Engineer: The target is NADH-quinone oxidoreductase subunit E, from Bacteria.
Target sequence: MKVSFSPKALKEFNSFEGLFDNPKSRLLPTLHLAQREFGHLSTEVIDYVAALLNLPSAKVMQVASFYTMLHKKSVGKYEVTICTNITCAMMKSRELLAHTLKKLNVKEKDMTQDKKFTIRREECLGACDKAPALRINDTYYYNVTPEKLDKILESLPS
Starting minibinder, and first incumbent: SEHRVYIYMYEFFKKNLFKNEAEMRRDFDEFRREVEESGEFSDDELELFDELFEAAEEAIDFMYS

Structure prediction before any mutation:
């Protein structure tokens, strides 16, 4: 399967050139962008990033592995990301976040005692008519009420 | 807890994505100093930080070399 950034992601990637002349300085921001865009840093994604930056794939793989390891070890089995787009978040998304933190008795970014959940927020683009929205690992959920969230969380295996 | 150490390490790199080498190294040194001087971390946590600081320095060197 061929991997490529969307036009929007390419615009963001191209903006890095204005900040950094050296492709090596653009490596970590590009890997972060790719993780957001593709959800993971597979071998195909790593090769794509290496080609974009004209860097050896082995260098990109080594940096990607370190960054991914830090992320995976910083979160619980399920990373619940609640989208708090400013327009949508003024209403139900902020309430959903507060509900979730209270239900799981956890602070934002911390891990629940059973190591099952980490809750975080992220600004999302273009999803106001589907708010409140959240992502659990690689799965997206839309129009999420507190009751729907409770059912989703209860359905996830330990 | 070990989880907390990884949160601090991950958040450091996420916060500093758009820094040049000199800024990254300066802010990493400040981050390391703050961890060591804060008194917030147990001996076990500081030991894990030391291991990750070595790995992070190698990654920073590799990124910018």
């Amino acid at each position: 399967m061929k991997v490529s950034f969307s036009p929007k992601a390419l615009k963001e990637f191209n903006s890095f050139e204005g900040l950094f002349d050296n492709p090596k300085s653009r490596l970590l921001p590009t890997l972060h962008l790719a993780q957001r865009e593709f959800g993971h840093l597979s071998t195909e994604v790593i090769d794509y990033v290496a080609a974009l930056l004209n860097l050896p794939s082995a260098k990109v793989m080594q940096v990607a592995s370190f960054y991914t390891m830090l992320h995976k070890k910083s979160v619980g089995k399920y990373e619940v990301t609640i989208c708090t787009n400013i327009t949508c978040a003024m209403m139900k998304s902020r309430e959903l976040l507060a509900h979730t933190l209270k239900k799981l008795n956890v602070k934002e970014k911390d891990m629940t005692q059973d190591k099952k959940f980490t809750i975080r927020r992220e600004e999302c683009l273009g999803a106001c008519d589907k708010a409140p929205a959240l992502r659990i690992n690689d799965t997206y959920y839309y129009n999420v009420t507190p009751e729907k969230l409770d059912k989703i969380l209860e359905s996830l295996p330990s | 807890s070990e989880h907390r150490v990884y949160i601090y390490m991950y958040e450091f790199f996420k916060k500093n994505l758009f820094k040049n080498e000199a800024e990254m190294r300066r802010d990493f040194d400040e981050f390391r100093r703050e961890v060591e001087e804060s008194g917030e971390f147990s001996d076990d946590e500081l030991e894990l930080f030391d291991e990750l600081f070595e790995a992070a320095e190698e990654a920073i060197d590799f990124m910018y070399s």
Every structure and every binding outcome discussed here is the output of a structure prediction model, and no assay has measured any of it.

Engineer: The first mutant carries Y6W, N20W and M63S. In the incumbent, binder Y6 on helix 1 lies against target M69, L70, K73 and S74. Binder N20, in a loop, only grazes target F20, and binder M63 on helix 3 touches target L28. What do these substitutions do to the binder's predicted affinity for the target?

Analyst: They are predicted to lower it by a wide margin. The model finds no dependable placement for this mutant, so there are no new contacts to read. M63S may contribute, since it puts a small polar side chain where a greasy one met L28, but the three changes can't be separated.

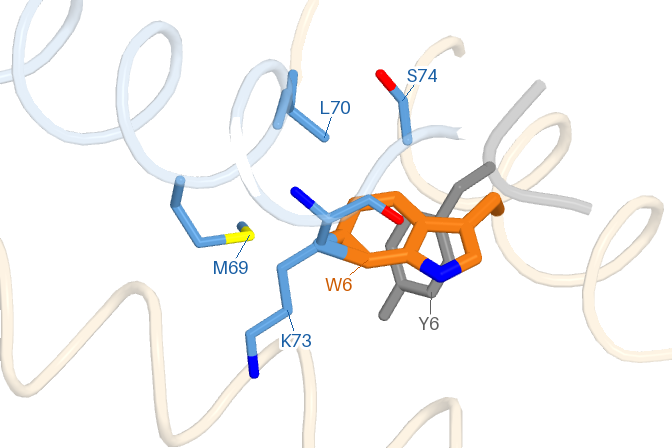
Y6W on the binder, with the old side chain in gray, the new one in orange and target residues M69, L70, K73 and S74 in blue. Here and below, any dashes link polar atoms that lie close in one sampled model; the description keeps to bonds found in a majority of the models.

Engineer: Next come Y6H and F18A. Y6 has the contacts just described, and binder F18, in the loop after helix 1, sits among target F16, L19, F20 and P29. Could you let me know whether this pair is likely to hurt the interaction with the target?

Analyst: Yes, the prediction is that it hurts it badly. Again no reliable pose emerges. F18A removes most of a large hydrophobic side chain from a greasy patch, which probably matters, though Y6H changes at the same time.

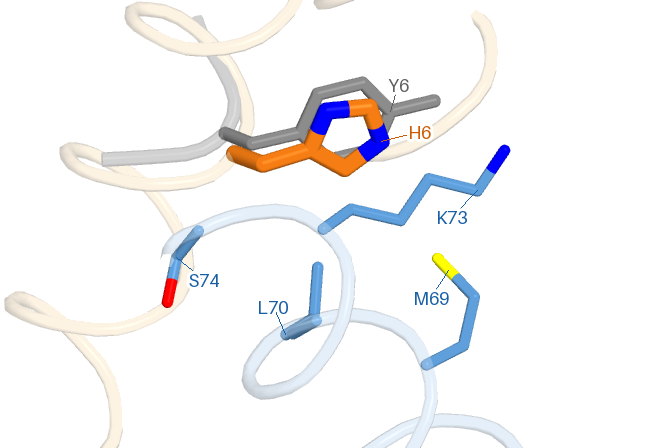
Y6H on the binder, beside target M69, L70, K73 and S74.

Engineer: Now Y6R, Y10F and E11L, all on helix 1. Y6 is as before, Y10 touches target Y67, L70 and H71, and E11 forms a salt bridge with target K109. Are they harmful or helpful to the complex?

Analyst: Harmful, and strongly so, by the model's estimate. The mutant has no trustworthy pose. One likely factor is E11L, which gives up the negative charge that faced K109.

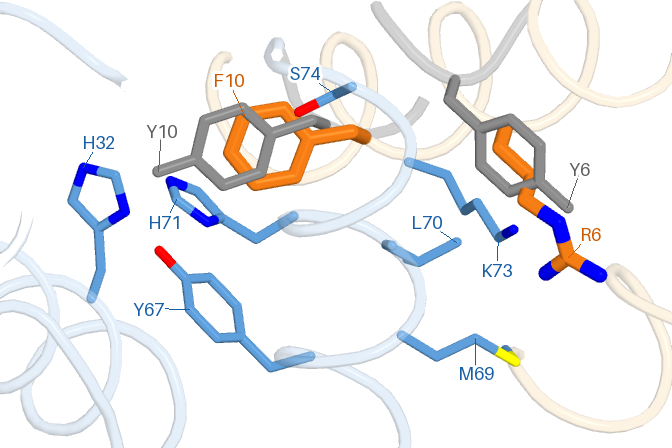
Y6R and Y10F on the binder, near target Y67, M69, L70, H71, K73 and S74.

Engineer: The next mutant has I7R and A55M. Binder I7 on helix 1 touches target S74, and binder A55 on helix 3 touches target F66. How does it fare against the incumbent?

Analyst: It is predicted to fare better, so both substitutions are carried forward. R7 now lies along K109 and forms a salt bridge with target D110, while M55 keeps F66 and adds M69. A positive charge opposite D110 and a longer hydrophobic side chain near F66 both make sense here, but their shares are unknown.

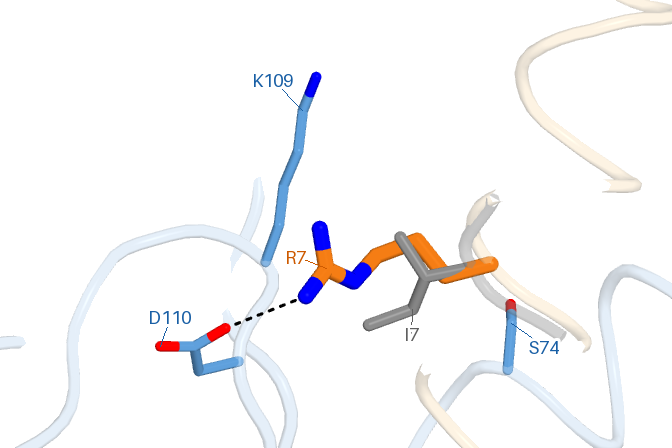
I7R on the binder, with target S74, K109 and D110.

Engineer: On that new incumbent, take N20L and A56I. N20 still only grazes target F20, and binder A56 on helix 3 rests on target F66. Is this a gain-of-affinity pair?

Analyst: No, predicted affinity falls sharply. L20 does settle against F20, and I56 keeps F66, yet neighboring binder A59 loses its own contact with F66. The bulkier I56 may be a poor fit, but the contacts alone don't account for so large a drop.

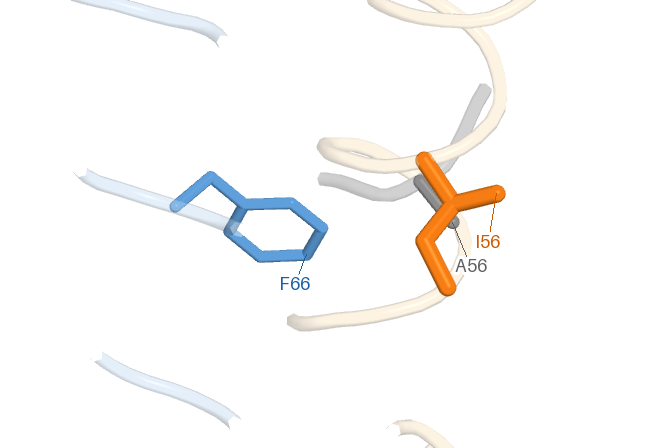
A56I on the binder, facing target F66.

Engineer: So if I introduce Y6F and Y10P, does binding go down? Y6 touches target M69, L70, K73 and S74, and Y10 touches Y67, L70 and H71.

Analyst: Yes, a large drop is predicted. F6 keeps all four of its contacts, but P10 keeps only L70, and binder F13 loses F66, Y67 and L70. Proline tends to disrupt a helix, so Y10P is the likelier culprit, though the pair was not split.

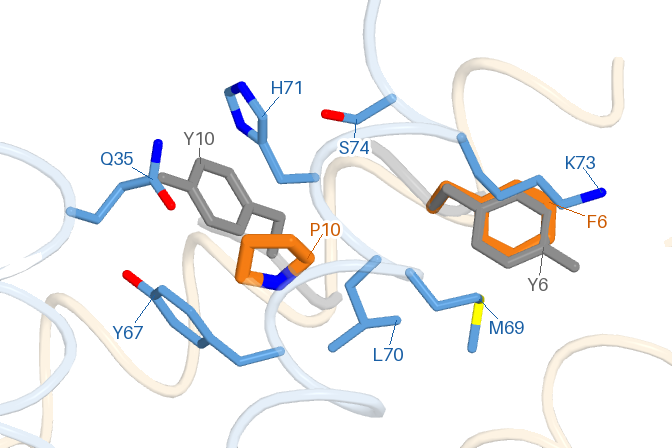
Y6F and Y10P on the binder, near target Y67, M69, L70, H71, K73 and S74.

Engineer: The next mutant combines H3L, M9W and L52Y. On helix 1, binder H3 touches target S74 and M111, and M9 touches L70. On helix 3, L52 makes only slight contact with F66 and M69. What does the set do to predicted affinity?

Analyst: It lowers it a great deal, in the model's view. L3 and W9 keep the old contacts and Y52 sits more fully on F66 and M69, while binder Y6 loses L70 and A59 loses F66. The contacts don't clearly explain the result.

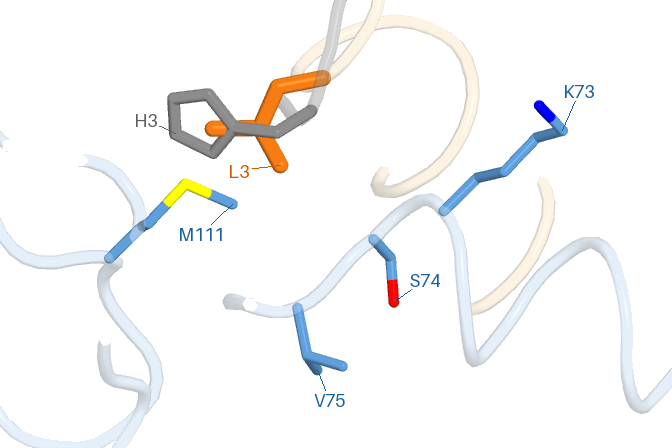
H3L on the binder, with target K73, S74, V75 and M111.

Engineer: What about F18M, L52Y and F62Y? F18 sits among target F16, L19, F20 and P29, L52 grazes F66 and M69, and binder F62 on helix 3 touches target Q62. Is the interaction likely to suffer?

Analyst: Yes, and the predicted loss is large. M18 gives up L19, and binder F13 loses L70. On the other side, Y52 rests on M69, and Y62 reaches K24, L27, K59 and V63. With contacts gained as well as lost, no single cause stands out.

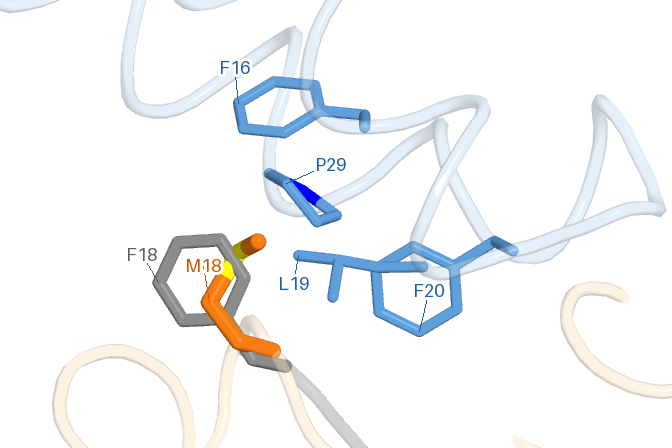
F18M on the binder, among target F16, L19, F20 and P29.

Engineer: Now K14E, L17M and A59M. On helix 1, binder K14 lies by target H32 with its positive charge close to that of R120. L17, in the loop, touches L28, P29 and H32, and A59 on helix 3 touches F66. Harmful or helpful?

Analyst: Helpful, according to the prediction, and all three join the incumbent. E14 stays by H32 without the like charge, M17 keeps its three contacts, and M59 adds V63 to F66. Binder F62 also reaches K24 and L27, although F13 loses F66 and Y67. Relief of the repulsion near R120 is a plausible part of the gain.

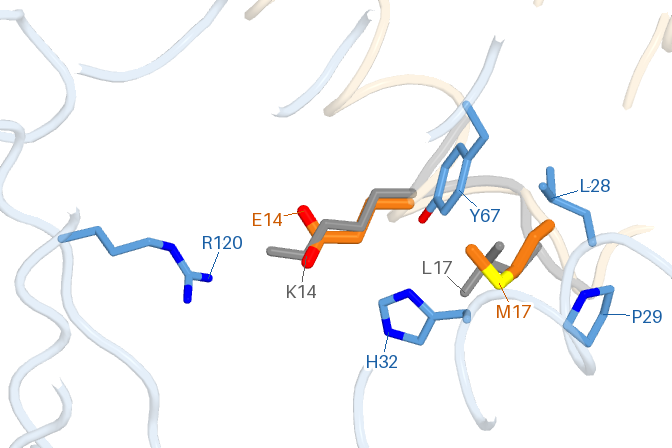
K14E and L17M on the binder, near target L28, P29, H32, Y67 and R120.

Engineer: From there, the next mutant has E14I, F18V and M63W. E14 touches target H32, and F18 now touches F16, L19 and P29. M63 rests on L28, and its backbone hydrogen-bonds with S25. How does it fare compared with the incumbent?

Analyst: Much worse, as modelled, with no dependable pose. E14I gives up a negative charge near R120 and F18V shortens a large side chain, so either could contribute, as could the bulk of W63.

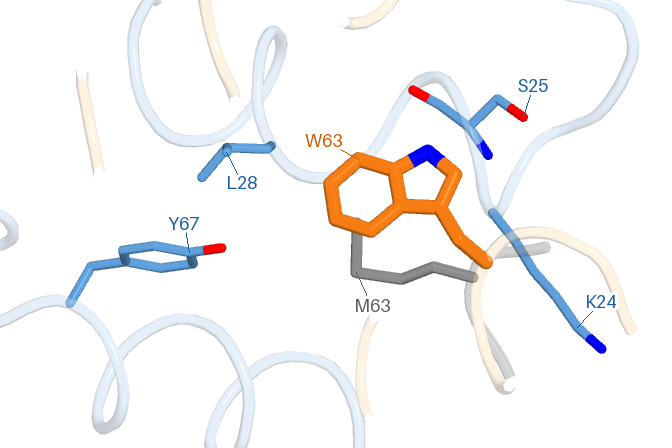
M63W on the binder, near target K24, S25, L28 and Y67.

Engineer: Is Y6T with M17Y and K19V a gain-of-affinity combination? Y6 now touches target L70, K73 and S74, M17 touches L28, P29 and H32, and K19, in the loop, only brushes F20.

Analyst: No, it is expected to reduce affinity severely, and the model can't place the mutant with any certainty. Y6T replaces a large aromatic side chain with a small one, a reasonable suspect among three.

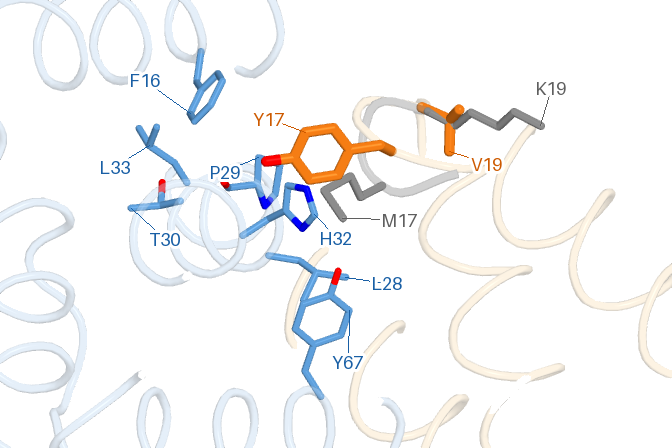
M17Y and K19V on the variant, laid onto the earlier design's pose near target F16, L28, P29 and H32.

Engineer: If I introduce Y10R, E11D and M17Q, does binding go down? Y10 touches target Y67, L70 and H71, E11 pairs with K109, and M17 has the contacts you just heard.

Analyst: Yes, by a lot, the model predicts. The whole pose shifts. R10 just skims T68, D11 holds no steady contact, and Q17 is left with a hydrogen bond to H32. Swapping aromatic Y10 for a charged side chain probably suits this greasy spot badly.

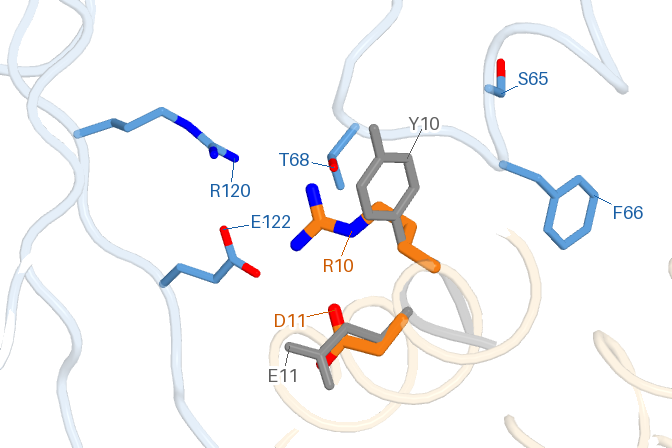
Y10R and E11D, with the old binder laid onto the new pose, near target S65, F66, T68, R120 and E122.

Engineer: A milder-looking mutant has Y10F and Y64K. Y10 is as before, and binder Y64 on helix 3 lightly touches target N22 and S25. What happens to predicted affinity?

Analyst: It drops, though less drastically. F10 keeps all three contacts and K64 keeps only a light touch on N22. E14 even gains a salt bridge with R120, while H3 loses S74 and F18 loses L19. Losing the Y10 hydroxyl may matter, but the contacts don't prove it.

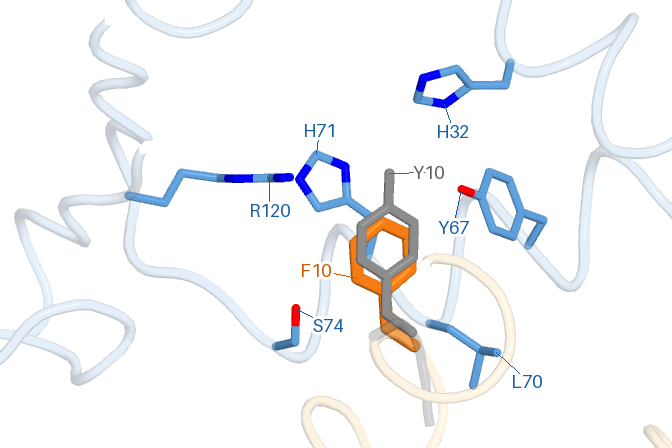
Y10F on the binder, near target H32, Y67, L70, H71, S74 and R120.

Engineer: Could you tell me whether E11I, A56K and M63K are likely to hurt the interaction? E11 pairs with target K109, A56 rests on F66, and M63 sits on L28 with its backbone bonded to S25.

Analyst: Yes, very badly, if the prediction holds, and no reliable pose comes out. The set removes the charge facing K109 and brings lysines to two hydrophobic contacts, a likely mismatch that can't be pinned on one substitution.

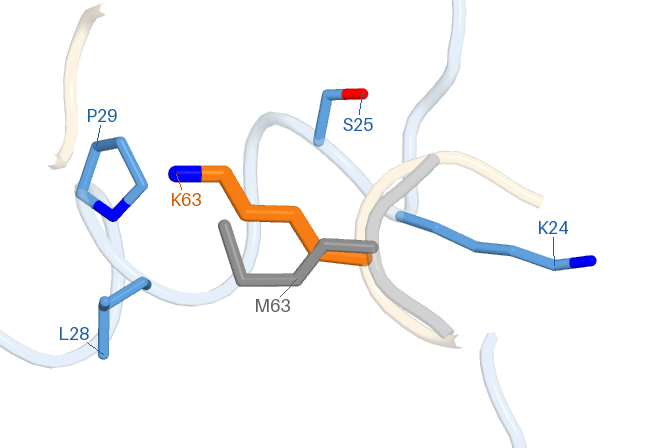
M63K on the variant, laid onto the earlier design's pose near target K24, S25, L28 and P29.

Engineer: Are F13M and F18L harmful or helpful? Binder F13 on helix 1 touches target L28, and F18 touches F16, L19 and P29.

Analyst: Neither; the model rates the mutant about equal, so the incumbent stays. L18 keeps all three contacts, and M13 holds L28 and adds Y67. All four side chains are sizeable and hydrophobic, which may be why little changes.

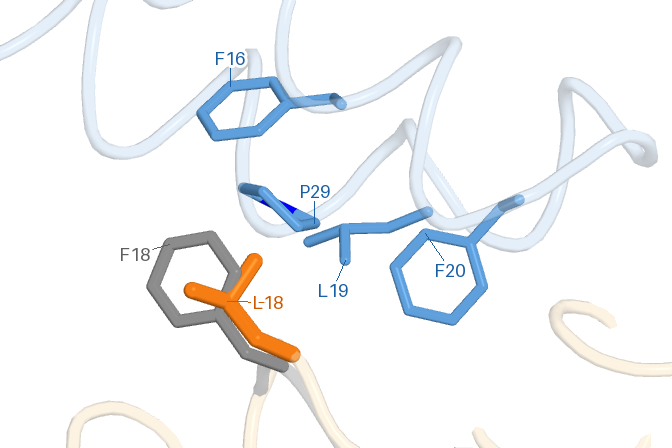
F18L on the binder, among target F16, L19, F20 and P29.

Engineer: How does the mutant with R7K, Y10I and M63A fare? R7 lies along target K109 and pairs with D110, and Y10 and M63 are unchanged.

Analyst: Worse than the incumbent, by prediction, though not drastically. K7 keeps the salt bridge but loses K109, I10 keeps only L70, and A63 is down to faint contacts, without the S25 bonds. E11 also loses its salt bridge. Smaller side chains at 10 and 63 plausibly cover less of the target.

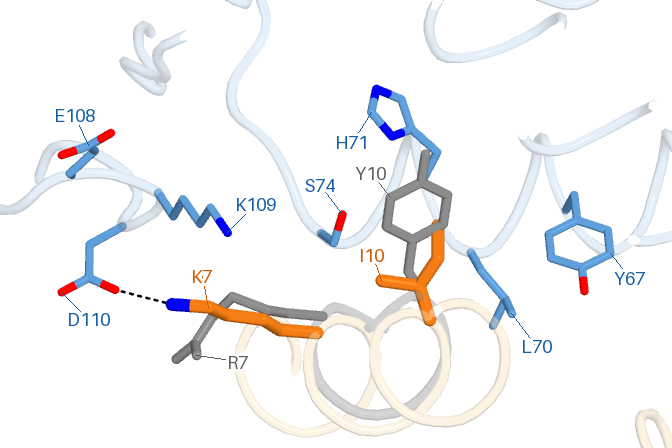
R7K and Y10I on the binder, near target Y67, L70, H71, S74, K109 and D110.

Engineer: And R7K, F62K and S65A, is that a gain? Binder F62 sits among target K24, L27, K59 and V63. S65, at the end of the chain, hydrogen-bonds to K24 and, through its backbone, to N22.

Analyst: No, a steep loss of affinity is predicted, with no trustworthy pose. F62K brings a positive charge close to K24 and K59, so repulsion is a fair inference, while S65A removes a hydroxyl.

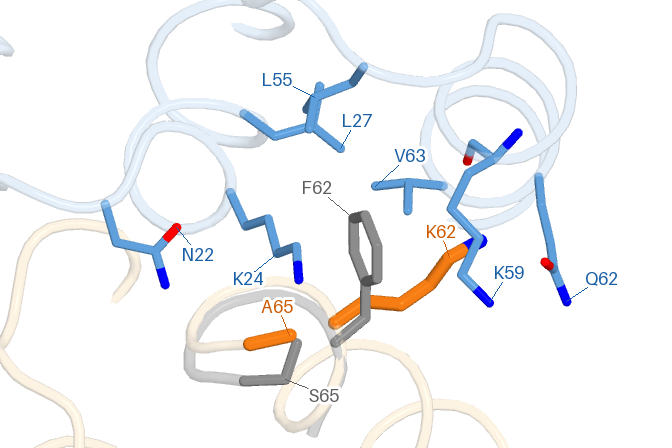
F62K and S65A on the variant, laid onto the earlier design's pose near target N22, K24, L27, K59 and V63.

Engineer: Which design stands at the end?

Analyst: The incumbent formed by K14E, L17M and A59M on top of I7R and A55M. It is predicted to be far better than the start.
Final design: SEHRVYRYMYEFFEKNMFKNEAEMRRDFDEFRREVEESGEFSDDELELFDELFEMAEEMIDFMYS

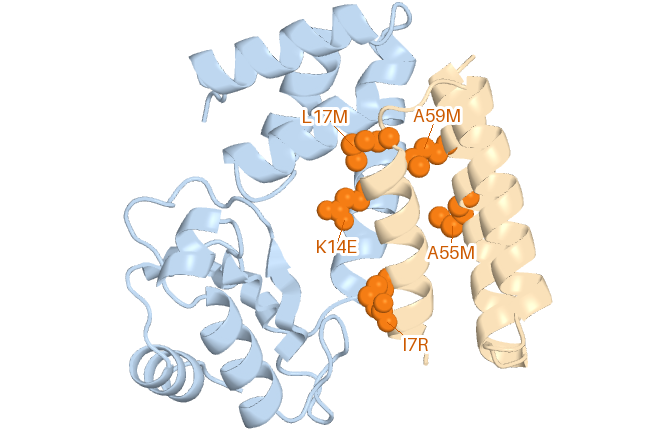
The whole final complex, target in pale blue and binder in pale orange, with the side chains that differ from the start as orange spheres.

Engineer: What does this target want from a binder?

Analyst: The predictions favor a greasy, partly aromatic face with charges matched at its edge. On helix 1, Y6 and Y10 lie along target L70 and its neighbors, and every mutant that changes either one is predicted to lose, even where phenylalanine keeps the contacts. Position 18 wants a large hydrophobic side chain: leucine holds steady alongside F13M, while alanine, valine and methionine appear only in losing sets. On helix 3, methionines at 55 and 59 suit F66, F62 fits between K24 and K59, and M63 covers L28. Position 56 seems best left small.

For charge, the predictions favor a positive R7 by D110, a negative E11 by K109, and a negative rather than positive residue at 14, near R120. They advise against lysine at 56, 62 or 63, proline in helix 1, and trusting added contacts alone, since L52Y gains them in two losing mutants. Every mutant changes at least two positions, so each of these lessons is a lean, not a proof.